The target is a CooT family nickel-binding protein from Bacillota.

Target sequence: MCLANVYKGQEAPENLVLGNVQRIDIQNGQVFLTDLMDRQVVIEGELVSVDLVGNVAIVRETVR

Starting nanobody, numbered sequentially along the chain: DVQLVESGGGLVQAGGSLRLSCAASGFTFSDAIMYWGRQAPGKGREWVSDIRRDGGDTYYASSVKGRFTISRDNAKNTLYLQMNNLKPEDTALYYCVKGVRSGSIITGFVWGQGTQVTVSS

Modelled complex:
Amino acid sequence: MCLANVYKGQEAPENLVLGNVQRIDIQNGQVFLTDLMDRQVVIEGELVSVDLVGNVAIVRETVR
Amino acid sequence: DVQLVESGGGLVQAGGSLRLSCAASGFTFSDAIMYWGRQAPGKGREWVSDIRRDGGDTYYASSVKGRFTISRDNAKNTLYLQMNNLKPEDTALYYCVKGVRSGSIITGFVWGQGTQVTVSS
Repeated sequence: MCLANVYKGQEAPENLVLGNVQRIDIQNGQVFLTDLMDRQVVIEGELVSVDLVGNVAIVRETVR
Repeated sequence: DVQLVESGGGLVQAGGSLRLSCAASGFTFSDAIMYWGRQAPGKGREWVSDIRRDGGDTYYASSVKGRFTISRDNAKNTLYLQMNNLKPEDTALYYCVKGVRSGSIITGFVWGQGTQVTVSS
């Protein structure tokens, strides 16, 4: 099972949105993050990058 | 307090249509992305559709795409779901849902009490 740490902007401890993320869904300008406990967090924005070896994803918030 | 009150559910024959409504209050409706969710008997909740603030951009789960239409009337603080060509597998409790923002992120959701849709074959 691969788990990701998802950061807003750049990879730094203060930018962590959610850890232990097992599922990322992109829909309608939203990034849905689902962790091991089935907790769901949503970022209005877009997925910028995913490092599958480092288990890191970067998202960018779209200001509305 | 945020209130989401769904209506329009009922018993309908397969192939029929229903229109669900959600009356919203306690927040600025026009600033919110709104969602429809559902829960079939013995199943987990699933996202059905969502609609952006101005009503332009929408999303539909693959199981309902082409049959359901989400819309909103920001002047009336009302969210709608037009359901056509209903199938028995659409039987579920349907919920109007609003995201709860913490800063720039939606960290939770407010679910209404739901309106029951039962589709008989």

Every structure and binding outcome here comes from computational prediction, and none has been measured.

## Candidate 1: I33Y

What does I33Y, in the binder's CDR1, do to the starting design?

Prediction: The candidate is expected to bind much more weakly. Ile33 rests against target Gln30 and Glu44, whereas the tyrosine version cannot be placed reliably on the target. The larger ring may be hard to accommodate in this design, and the substitution is dropped.

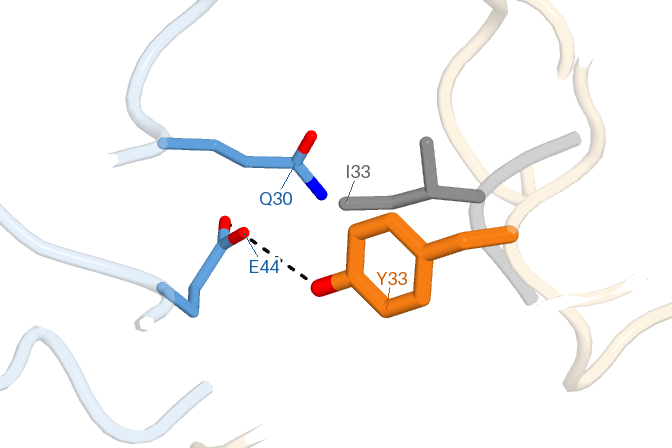
I33Y beside target Gln30 and Glu44, with the old side chain gray, the new one orange and target residues blue. In every panel, a dashed line is a polar contact in that particular model; the text counts only contacts that most of the models share.

## Candidate 2: I106L

How does I106L, an exchange of isomers in CDR3, fare?

Prediction: Modelled binding is weaker, so isoleucine stays. Ile106 packs against target Val42, and their backbones share a hydrogen bond. With leucine, the binding arrangement is uncertain. Isoleucine branches at the beta carbon, which may favor the extended backbone needed to pair with a target strand.

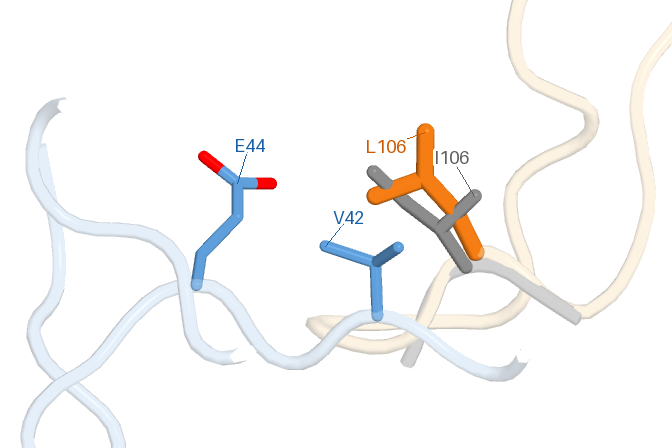
I106L near target Val42 and Glu44.

## Candidate 3: D50Q

What follows when D50Q puts a longer, neutral side chain in CDR2?

Prediction: The substitution is predicted to be very damaging and is discarded. Asp50 hydrogen bonds to target Gln27, Asn28 and Gln30 and lies against Asn28. Glutamine gives no dependable model of the complex, suggesting that this cluster of amides is sensitive to length, charge or both.

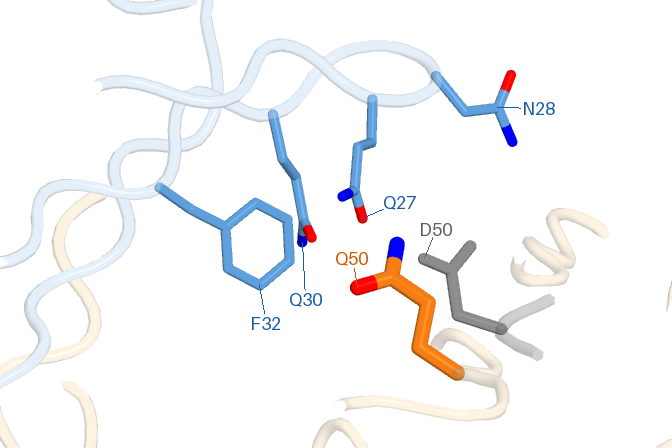
D50Q with target Gln27, Asn28, Gln30 and Phe32.

## Candidate 4: R52T

What happens when R52T shortens a CDR2 side chain and removes its charge?

Prediction: This is expected to be tolerated, with binding about unchanged. Arg52 packs against target Asn28 and hydrogen bonds to its backbone, but also sits near the positive target Arg64. Threonine only grazes Asn28, so relief from repulsion may offset the lost contacts. The starting design remains the best design so far.

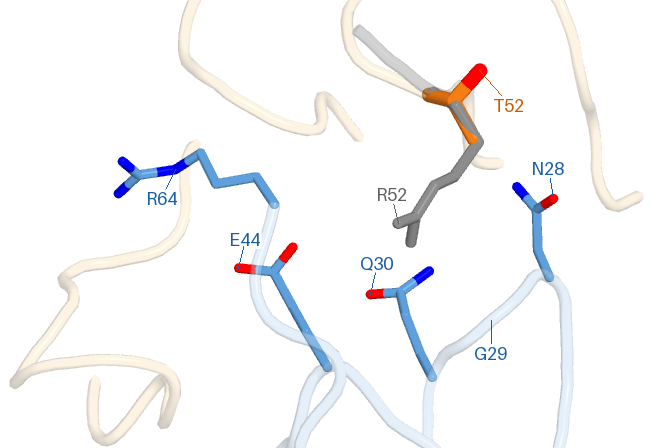
R52T near target Asn28 and Arg64.

## Candidate 5: F109P

How does the binder respond to F109P in CDR3?

Prediction: It is predicted to bind far more weakly, so Phe109 stays. The phenyl ring leans on target Val42, while the proline variant has no trustworthy placement. Proline removes the ring and restricts the backbone, and either could be responsible.

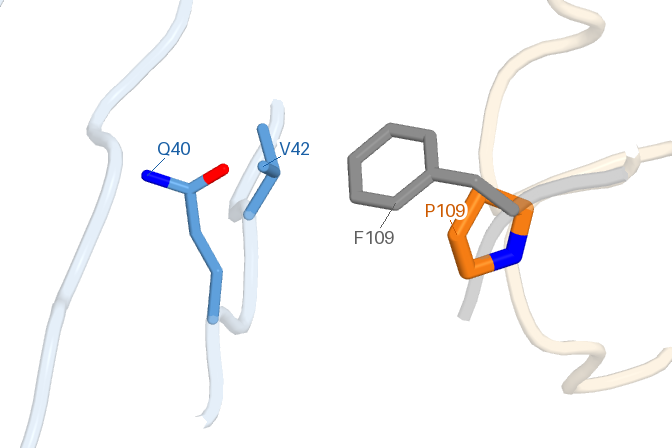
F109P laid onto the earlier design's pose, with target Gln40 and Val42.

## Candidate 6: D50H

What comes of placing an imidazole ring in CDR2 with D50H?

Prediction: Computed binding is much weaker, and aspartate is retained. Histidine can form hydrogen bonds, but no reliable complex shows it replacing those from Asp50 to target Gln27, Asn28 and Gln30. A bulkier group without negative charge probably matches these amides poorly.

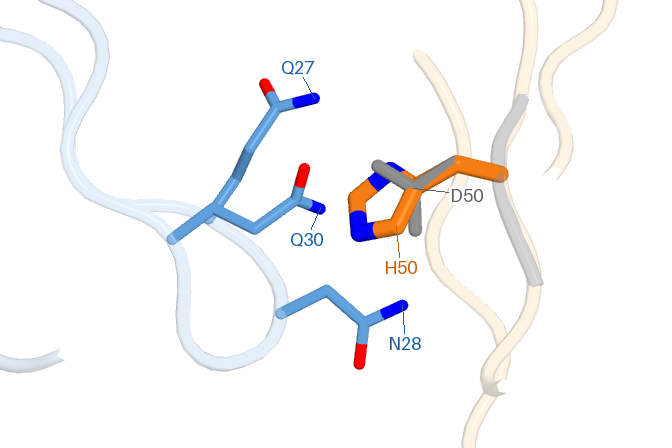
D50H overlaid on the earlier design's pose, beside target Gln27, Asn28 and Gln30.

## Candidate 7: I106E

What is the effect of I106E, which brings a negative charge into CDR3?

Prediction: The modelled effect is severely damaging, so Ile106 remains. Its packing and backbone pairing with target Val42 give way to an unresolved interface. Glutamate lacks beta branching, and its carboxylate is probably costly to bury against a nonpolar valine.

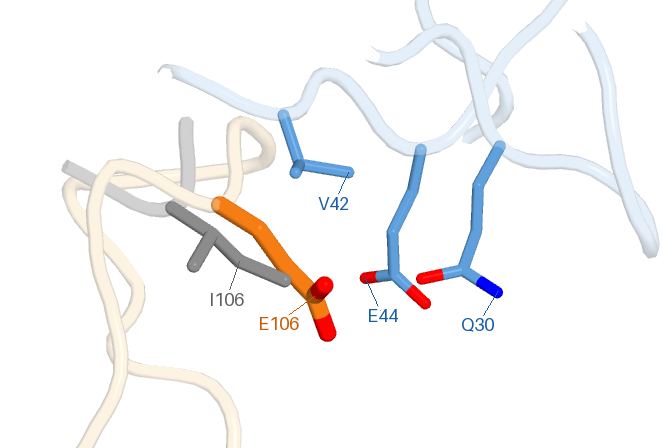
I106E laid onto the earlier design's pose, with target Gln30, Val42 and Glu44.

## Candidate 8: F109Q

How does F109Q, an amide in place of the CDR3 ring, compare?

Prediction: This candidate is expected to bind much more weakly and is set aside. Phe109 contacts target Val42, but glutamine's contacts cannot be established. Since glutamine lacks proline's backbone constraint, loss of the hydrophobic ring is the simpler explanation for both results.

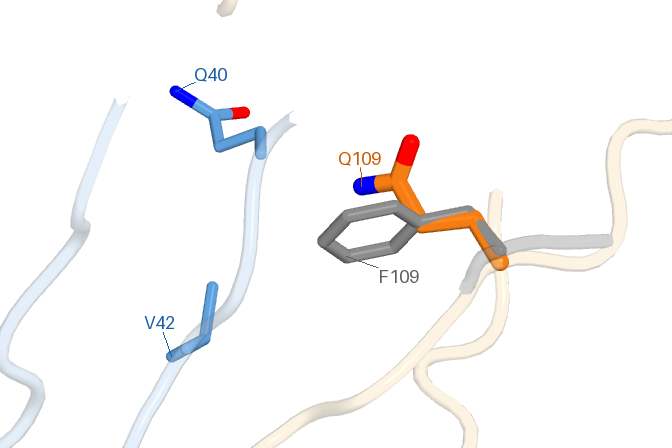
F109Q overlaid on the earlier design's pose, near target Gln40 and Val42.

## Candidate 9: I51P and R52T

What do the adjacent CDR2 substitutions I51P and R52T do together?

Prediction: The pair is predicted to be very damaging, and neither is kept. Beforehand, Ile51 only brushes target Asn28 while Arg52 bonds to its backbone; afterward, neither position can be located with confidence. R52T alone is tolerated, which points to proline, alone or in combination, perhaps distorting the backbone next to binder Asp50.

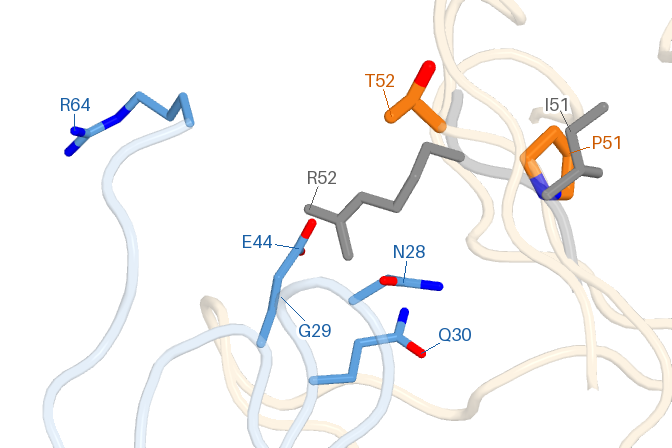
I51P and R52T with target Asn28, Gln30 and Arg64.

## Candidate 10: D57I

What results when D57I makes a CDR2 position hydrophobic?

Prediction: Much weaker binding is expected, so the substitution is dropped. Asp57 uses its backbone to hydrogen bond with target Asn28, and the isoleucine variant has no settled pose. A bulky nonpolar group may disturb the local backbone or suit this polar spot poorly.

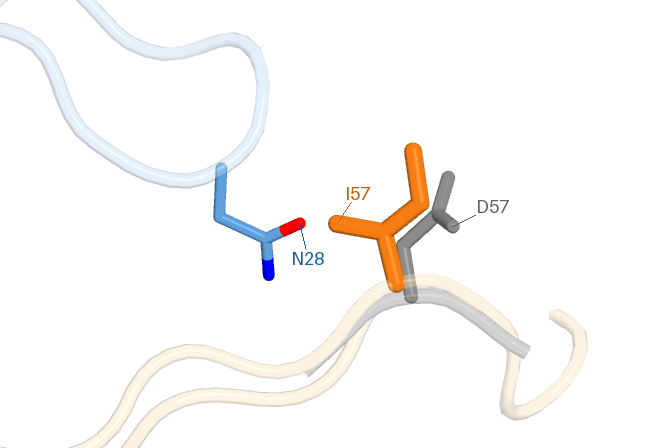
D57I laid onto the earlier design's pose, beside target Asn28.

## Candidate 11: D50N

How does D50N, which keeps the size of this CDR2 residue but neutralizes it, fare?

Prediction: It is modelled as severely damaging, leaving the starting design in place. Asp50's bonds to target Gln27, Asn28 and Gln30 have no dependable counterpart with asparagine. Taken with glutamine and histidine, this suggests that the carboxylate itself matters, with its charge and two accepting oxygens.

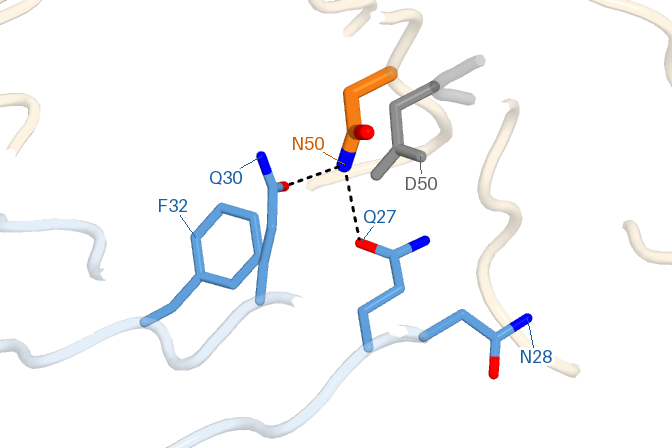
D50N with target Gln27, Asn28, Gln30 and Phe32.

## Candidate 12: R53W and V100I

What happens when R53W in CDR2 accompanies V100I in CDR3?

Prediction: The candidate is predicted to bind more tightly and becomes the best design so far. Arg53 forms a salt bridge with target Glu44 but lies near target Arg64. Tryptophan gives up the bridge and packs against Arg64, plausibly replacing repulsion with a favorable contact between ring and cation. Binder position 100 has no consistent target contact as either valine or isoleucine.

Elsewhere in the binder, the Asp31 backbone gains a hydrogen bond to target Arg64, Arg101 comes near that same positive residue, and Arg52 loses its bond and packing with target Asn28. Neither substitution is tested alone, so the credit cannot be divided.

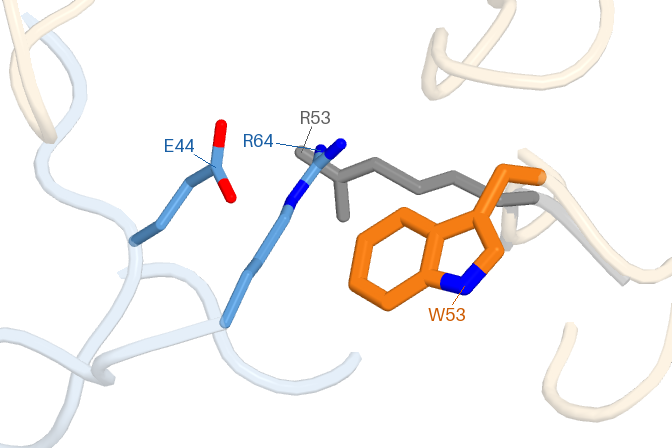
R53W beside target Glu44 and Arg64.

## Candidate 13: D57S

With R53W and V100I in place, what does D57S do in CDR2?

Prediction: It is computed to be advantageous and is carried forward. Asp57 bonds to target Asn28 through its backbone, whereas serine offers Asn28 a side-chain hydrogen bond. Binder Tyr35 also gains packing against target Phe32. A small hydroxyl group seems to suit this polar site in a way isoleucine does not.

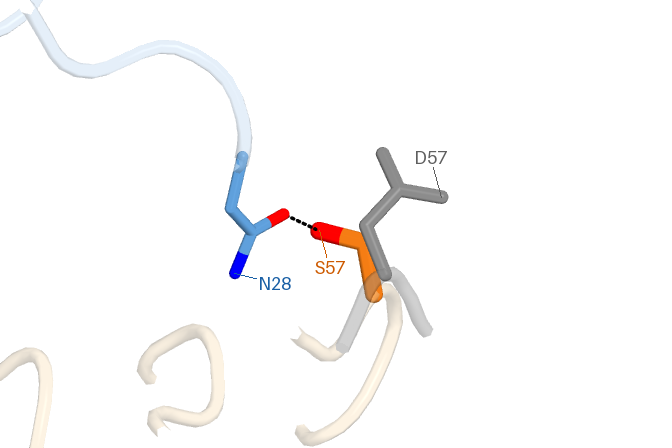
D57S next to target Asn28.

## Candidate 14: I33Y

How does I33Y in CDR1 fare in a design carrying R53W, V100I and D57S?

Prediction: This time tighter binding is expected, and I33Y joins the best design so far. Tyrosine preserves isoleucine's packing against target Gln30 and Glu44 and adds a hydrogen bond to the backbone of target Asn28. Binder Thr107 also comes to rest on target Val41.

The same substitution is very damaging in candidate 1, so its effect depends on the surrounding sequence. One possibility is that binder Arg52, having released Asn28, leaves room for the tyrosine.

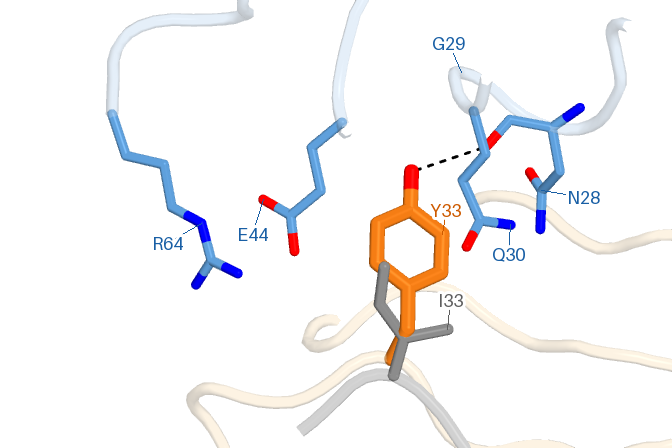
I33Y with target Asn28, Gln30 and Glu44.

## Candidate 15: I106V

What does trimming a CDR3 side chain with I106V change?

Prediction: The substitution is predicted to be tolerated, but brings no clear gain and is not adopted. Valine keeps both the backbone hydrogen bond and the packing with target Val42, although binder Thr107 loses contact with target Val41. Unlike leucine and glutamate, tried in the starting design, valine is beta branched, supporting the idea that this shape matters.

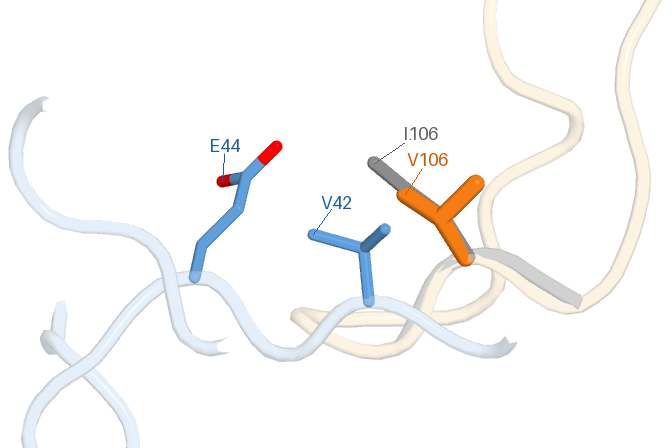
I106V near target Val42 and Glu44.

## Candidate 16: Y59T

What follows when Y59T puts a smaller hydroxyl-bearing residue in CDR2?

Prediction: The candidate is expected to bind far more weakly, so Tyr59 stays. Tyrosine lies against target Gln27 and Asn28. Threonine still touches Gln27 and hydrogen bonds to the Asn28 backbone, while binder Trp47 gains packing against target Gln40. These contacts do not readily explain so large a drop, though the ring's broad surface may matter.

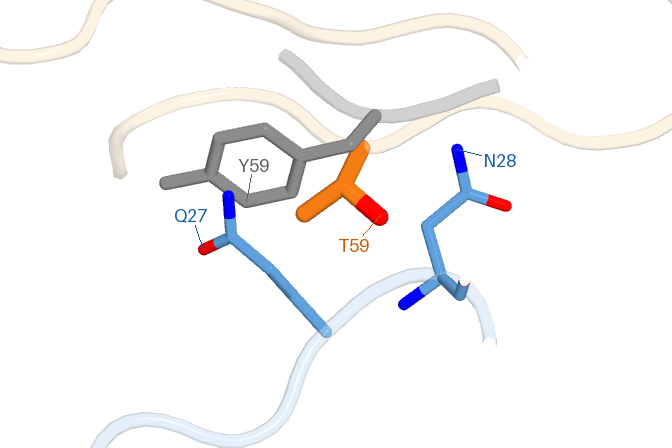
Y59T beside target Gln27 and Asn28.

## What this target wants from a binder

The best design overall is candidate 14, which carries I33Y, R53W, D57S and V100I. Its interface is modelled with confidence, and it is predicted to bind much more tightly than the start.

Final sequence: DVQLVESGGGLVQAGGSLRLSCAASGFTFSDAYMYWGRQAPGKGREWVSDIRWDGGSTYYASSVKGRFTISRDNAKNTLYLQMNNLKPEDTALYYCVKGIRSGSIITGFVWGQGTQVTVSS

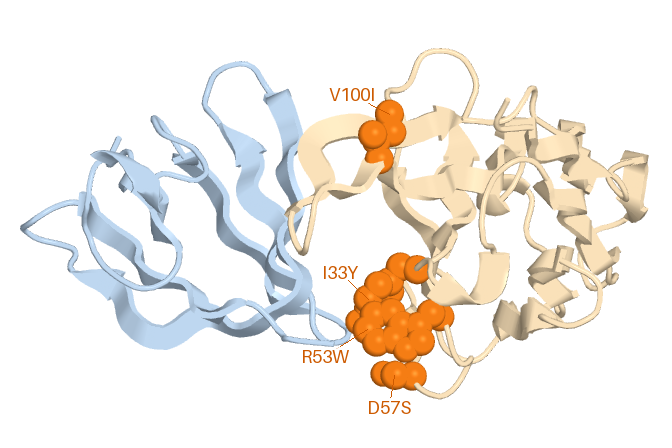
The final complex, with the target pale blue, the binder pale orange and side chains that differ from the start as orange spheres.

Around target Gln27, Asn28 and Gln30, the predictions favor hydrogen bonding supported by aromatic packing. The binder supplies a carboxylate at Asp50, a small polar residue at Ser57 and rings at Tyr35 and Tyr59, with Tyr33 helping once the other substitutions are present. Framework Trp47, never varied, contacts target Phe32 and Gln40.

Along the target strand from Val41 to Glu44, they favor backbone pairing by CDR3, with a beta-branched hydrophobic residue at binder position 106. Binder Ile105 and Thr107 add packing, Arg101 forms a salt bridge with target Glu44, and Ser104 bonds to the Glu44 backbone and target Glu61. Facing target Arg64, tryptophan at binder position 53 is favored, at least together with V100I.

The predictions argue against glutamine, histidine or asparagine at binder position 50, proline at 51 (tried only with R52T), isoleucine at 57, threonine at 59, and leucine or glutamate at 106. They also favor keeping binder Phe109, although it is not among the final design's steady contacts.